# Designing a nanobody against an NAD-dependent epimerase/dehydratase

The target is an NAD-dependent epimerase/dehydratase family protein from Bacteroidota.

Target sequence: MKYLVTGGAGFIGSNIAEELLRRGENVRILDNFATGKRENIADIKPSLEKEGKGEHFNKLEVVEGDIRSYHIVRDAVDGVDFILHQAALPSVPRSVKDPLTTDEVNVAGTLNVLNAAKDCRVKRIVYPVK

Starting nanobody, numbered sequentially along the chain: QVQLVESGGGLVQAGGSLRLSCAASGITDSILAMGWYRQAPGKERELVAGIKIRSGTTYYADSVKGRFTISRDNAKNTVYLQMNSLKPEDTAVYYCAALVLLPGFELYWGQGTQVTVSS

Every structure and binding outcome here is a computed prediction rather than a measurement.

## Trial 1: S55T

On this prediction, S55T would make binding stronger. The CDR2 serine brushes target S47 and K50, while threonine brushes only S47. Binder K52 gains packing against target E18, and binder Y59 loses it against target K37. These mixed changes do not explain the gain. The design with T55 becomes the running best.

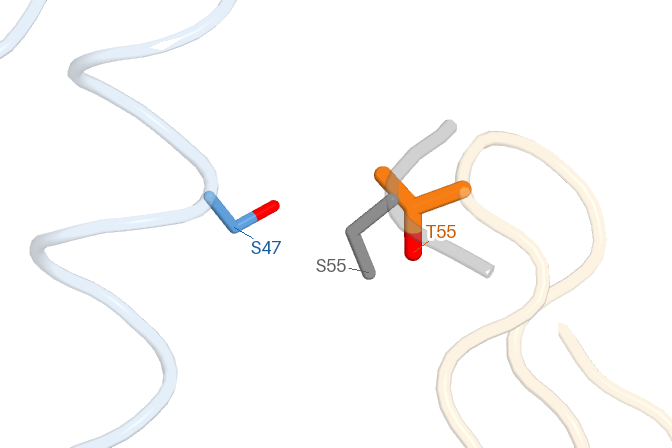
S55T beside target S47, with the old side chain gray, the new one orange and target residues blue. Only one of the repeated predictions is pictured each time, with dashes for its possible hydrogen bonds; the discussion ignores those that don't recur across predictions.

## Trial 2: L107M

With L107M in place, predicted binding falls. The CDR3 leucine rests against target I12 and V129 and makes a backbone-to-backbone hydrogen bond with P128. Methionine keeps only the I12 contact, and binder A33 also loses target N15. Leucine's branched shape probably helps seat this stretch of backbone, so L107 stays.

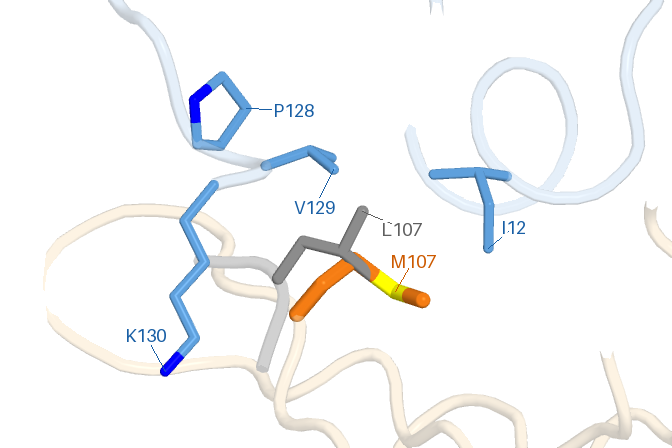
L107M with target I12, P128, V129 and K130.

## Trial 3: I51M

Per the model, binding after I51M moves neither up nor down appreciably, relative to the running best. Both side chains at this CDR2 position only graze target F11, so there is apparently little to gain or lose. The swap is not kept.

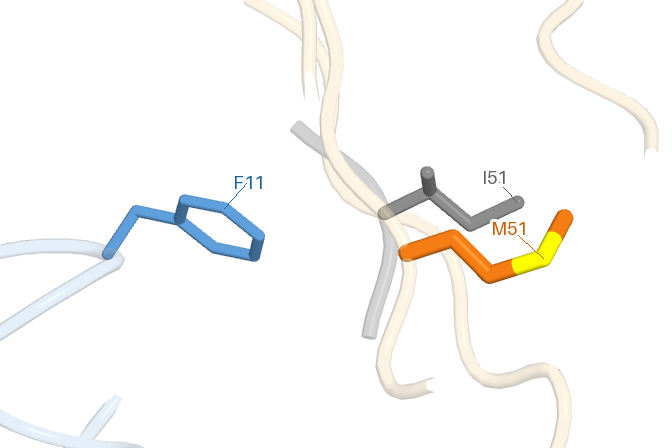
I51M near target F11.

## Trial 4: A33H

A33H, within the binder's CDR1, is predicted to strongly disfavor binding. Alanine's methyl group sits against target F11 and N15. With histidine, the model cannot place the nanobody reliably, so there are no new contacts to read. The ring is probably too bulky here, and A33 stays.

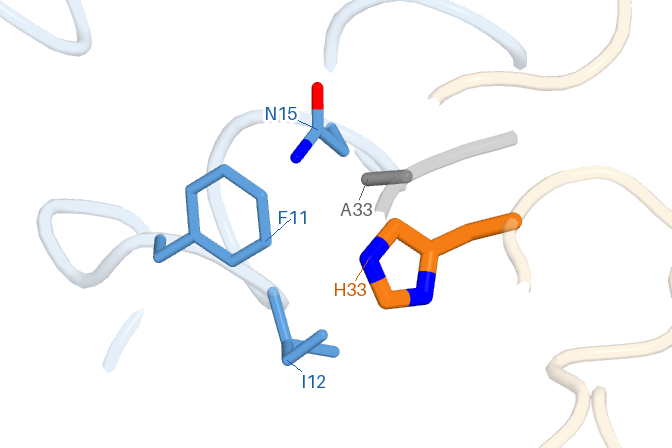
A33H with target F11, I12 and N15.

## Trial 5: L99S

On this prediction, L99S would make binding much weaker. The CDR3 leucine nestles against I12, N15 and I16 on a target helix, whereas the serine variant has no dependable docked structure. A small, polar side chain presumably cannot reproduce leucine's fit against the two isoleucines. The swap is dropped.

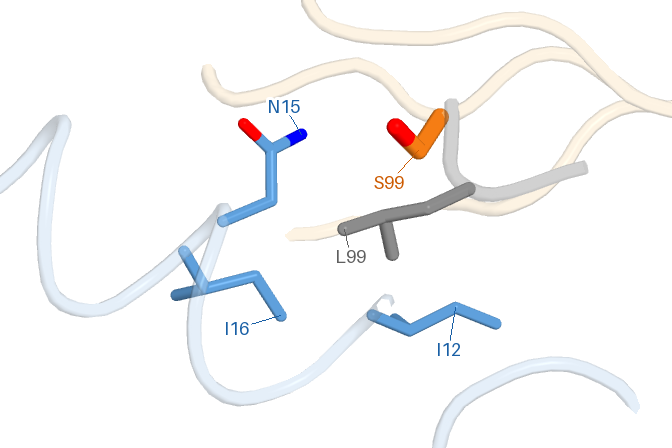
L99S with target I12, N15 and I16.

## Trial 6: L99T

With L99T in place, predicted binding falls steeply, and the binder's placement becomes uncertain. Threonine offers a methyl group, but it is shorter than leucine and branches nearer the backbone. It likely cannot cover target I12, N15 and I16 in the same way. L99 remains.

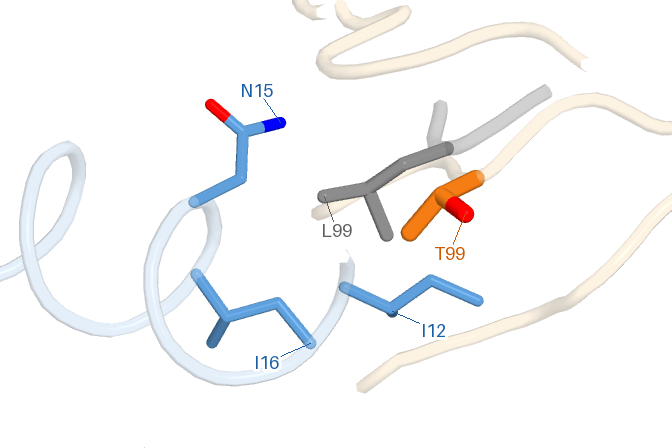
L99T beside target I12, N15 and I16.

## Trial 7: G50R

Per the model, binding after G50R moves sharply downward. This CDR2 glycine lies just within reach of target F11, and arginine leaves no trustworthy model of the complex. A long, charged side chain may have no room where glycine has only a hydrogen. G50 is retained.

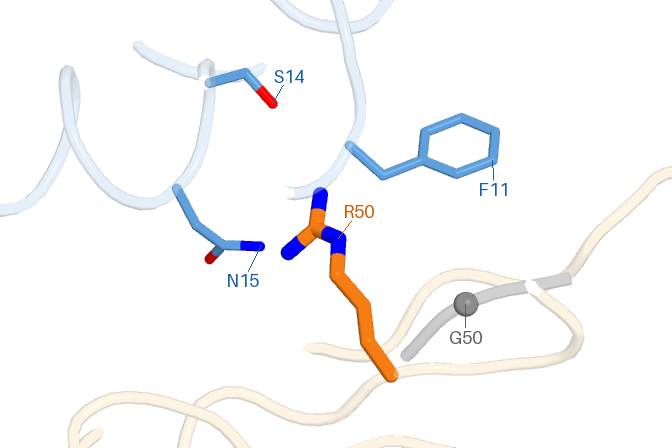
G50R with target F11, S14 and N15.

## Trial 8: L99G

L99G, within the binder's CDR3, heavily disfavors predicted binding. Glycine removes the side chain that meets target I12, N15 and I16, and no convincing arrangement emerges. Since glycine adds no hydroxyl, the shared problem with serine and threonine seems to be the loss of leucine's fit. The swap is discarded.

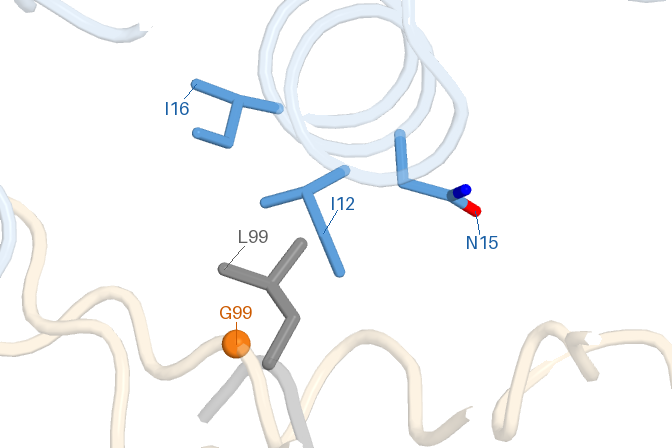
L99G near target I12, N15 and I16.

## Trial 9: L101F

On this prediction, L101F would make binding stronger. Both CDR3 side chains lie against target E19 and R23, so the contacts alone do not explain the gain. A flat ring may cover the nonpolar stems of these charged residues more fully. F101 joins T55 in the running best.

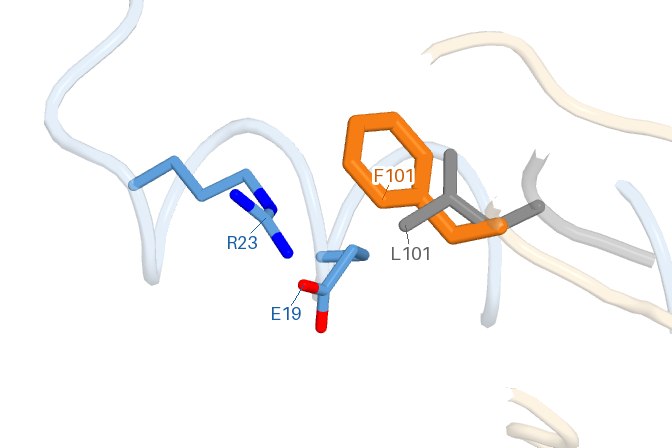
L101F with target E19 and R23.

## Trial 10: S30A

With S30A in place, predicted binding stays about level. Neither serine nor alanine at this CDR1 position makes lasting contact with the target, which fits the hydroxyl mattering little. The running best is unchanged.

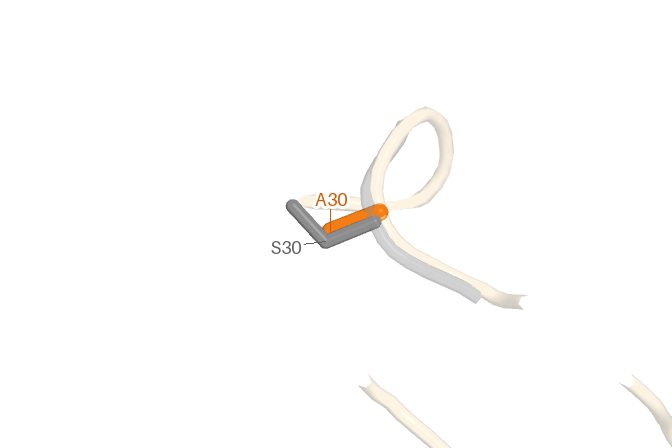
S30A, with no target residue close enough to draw.

## Trial 11: G104E

Per the model, binding after G104E moves far upward. The CDR3 glycine has no consistent partner, but glutamate forms a salt bridge with R124 on a target strand. Binder F105 gains target P128, Y59 regains target K37, K52 shifts its packing from target E18 to N15, and F101 loses target R23.

The new charge pair is the likeliest cause, perhaps helped by a less flexible loop. E104 is carried into the running best.

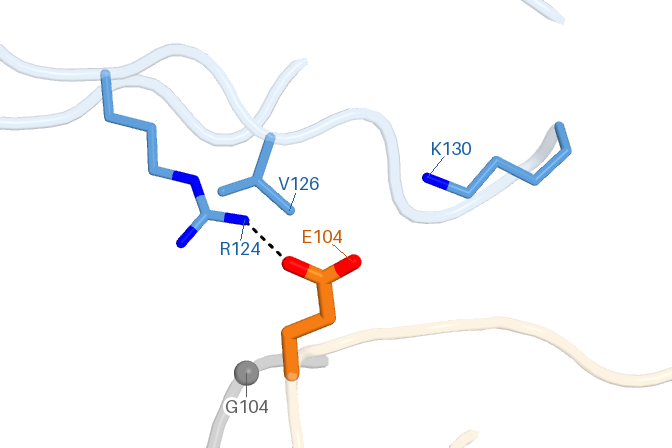
G104E with target R124, V126 and K130.

## Trial 12: R54K

R54K, within the binder's CDR2, is predicted to strongly disfavor binding. Arginine forms a salt bridge with target E51 and leans on target R22 despite their like charges. Lysine keeps the bridge and the nearby like charge, but packs against E51 instead of R22. Charge alone seems insufficient: arginine's flat guanidinium group may lie against another arginine in a way lysine cannot. R54 stays.

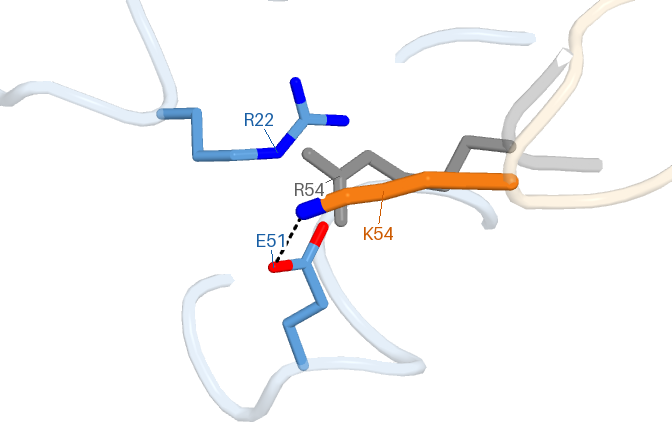
R54K with target R22 and E51.

## Trial 13: F101L

On this prediction, F101L would make binding weaker. Both residues touch target E19, though with leucine, binder K52 trades target N15 for E18 and binder Y59 loses target K37. This reversal suggests that the ring still helps with E104 present, even without touching target R23. F101 is kept.

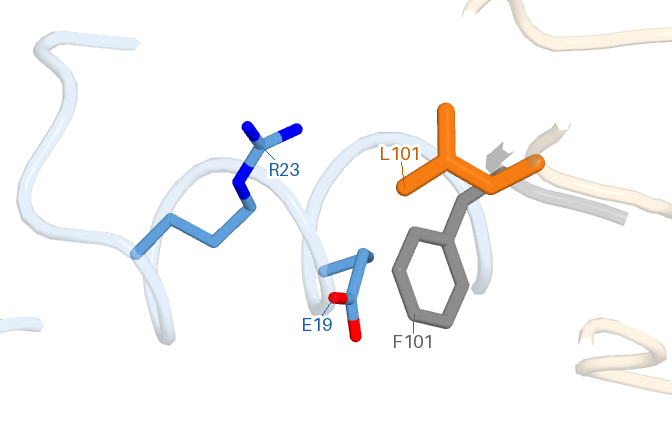
F101L beside target E19 and R23.

## Trial 14: L32H

With L32H in place, predicted binding drops greatly. The CDR1 leucine rests on target E19, whereas histidine packs against and hydrogen-bonds to target N15, and the whole binder shifts. Binder Y59 and L107 gain hydrogen bonds to target N15 and K130, respectively, but R54 leaves target R22 and Y59 leaves target K37. The new bonds apparently cannot repay the disturbed packing, so L32 remains.

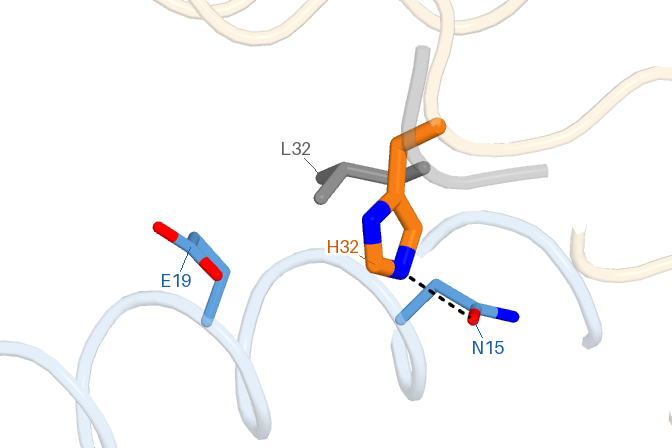
L32H with target N15 and E19.

## Trial 15: E106K

Per the model, binding after E106K moves downward. The CDR3 glutamate skims target P128 and K130, while lysine skims only P128. Among other rearrangements, binder F101 trades target E19 for R23, and binder Y59 loses target K37. A positive charge near target K130 is plausibly unwelcome, although the glutamate makes no salt bridge there. E106 stays.

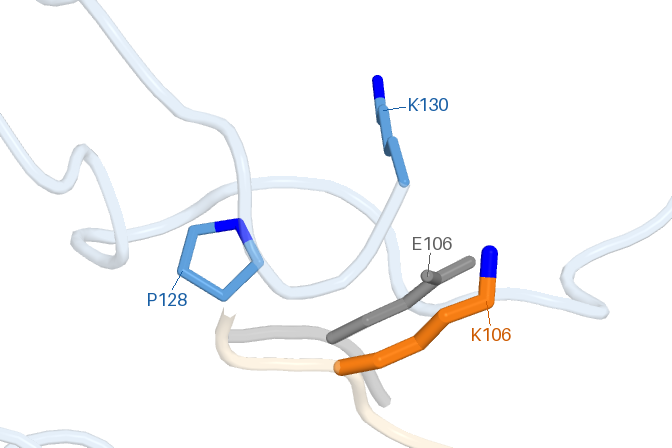
E106K with target P128 and K130.

## Trial 16: A33Y

A33Y, within the binder's CDR1, greatly disfavors predicted binding. Tyrosine keeps alanine's contacts with target F11 and N15 and adds I12. However, binder Y59, D62 and K65 all lose their interactions with target K37, including D62's salt bridge. Taken with histidine, this suggests that a ring here wedges the surfaces apart. The swap is not kept.

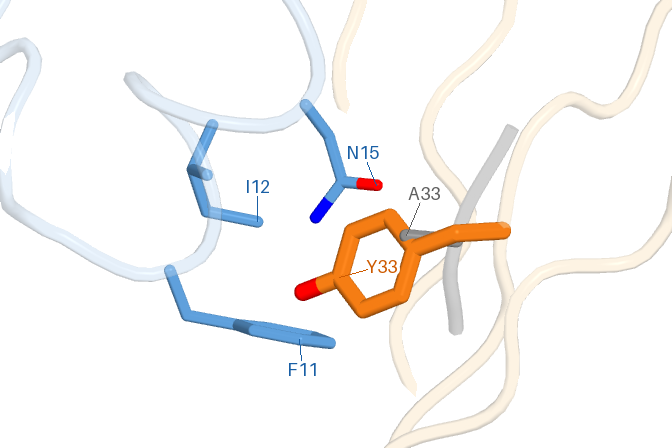
A33Y with target F11, I12 and N15.

## Trial 17: R54Q

On this prediction, R54Q would make binding much weaker. Glutamine hydrogen-bonds to target R22 and E51, packs against E51 and removes the like-charge pairing. It also gives up the salt bridge and the packing on R22. Lysine loses that packing too, which points to arginine's shape as important. R54 is retained.

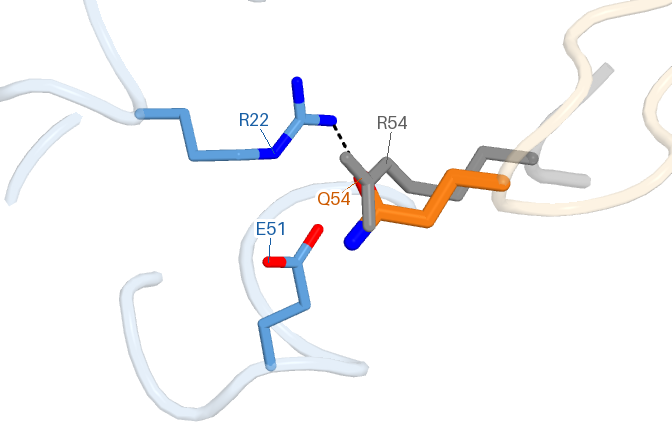
R54Q beside target R22 and E51.

## Trial 18: L99M

With L99M in place, predicted binding falls steeply, and the model finds no reliable docking. Methionine is nonpolar and close to leucine in size, but unbranched and more flexible. The patch formed by target I12, N15 and I16 therefore seems to require leucine's shape as well as its hydrophobicity. L99 stays.

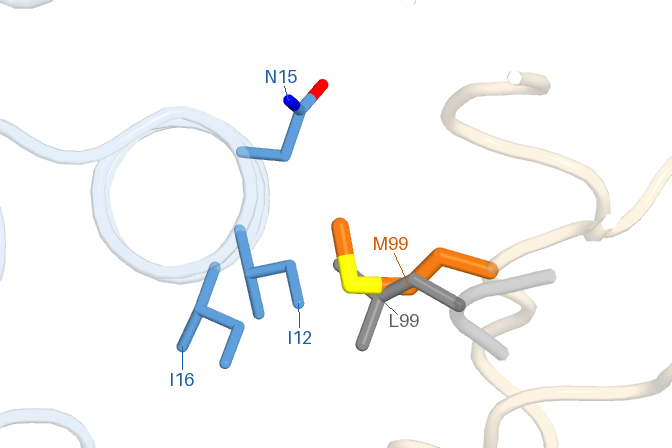
L99M with target I12, N15 and I16.

## The resulting design

The overall best carries S55T+L101F+G104E. It is predicted to bind far more strongly than the starting nanobody, with a confidently modelled interface.

Final sequence: QVQLVESGGGLVQAGGSLRLSCAASGITDSILAMGWYRQAPGKERELVAGIKIRTGTTYYADSVKGRFTISRDNAKNTVYLQMNSLKPEDTAVYYCAALVFLPEFELYWGQGTQVTVSS

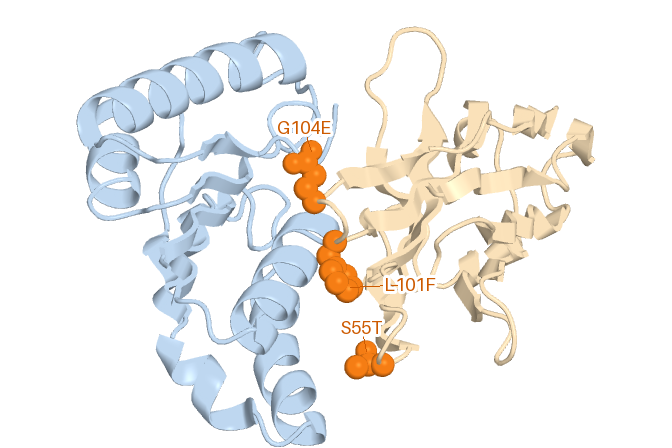
The whole final complex, with the target pale blue, the binder pale orange and the side chains that differ from the start as orange spheres.

## What this target wants from a binder

The predictions favor close packing along the target's helical face from F11 to R22. The binder needs leucine at 99, a small side chain at 33 and leucine at 32, and does better with phenylalanine at 101. Binder L107 extends the packing to target V129 and hydrogen-bonds through its backbone to P128. Binder F105 covers target I16, E19, L20, L84 and P128, and binder L47 and Y59 meet target F11, although these three positions are untested.

Around this core, the predictions favor glutamate at binder 104 for target R124 and arginine at binder 54 for target R22 and E51. Binder K52 and D62, also untested, form salt bridges with target E18 and K37. Threonine is preferred to serine at binder 55 for unclear reasons, while the swaps at binder 30 and 51 matter little.

The predictions advise against rings at binder 33, arginine at 50, histidine at 32 and lysine at 106. They also warn against seemingly conservative replacements for binder R54, L99 and L107, where matching charge or hydrophobicity does not appear to make up for a change in shape.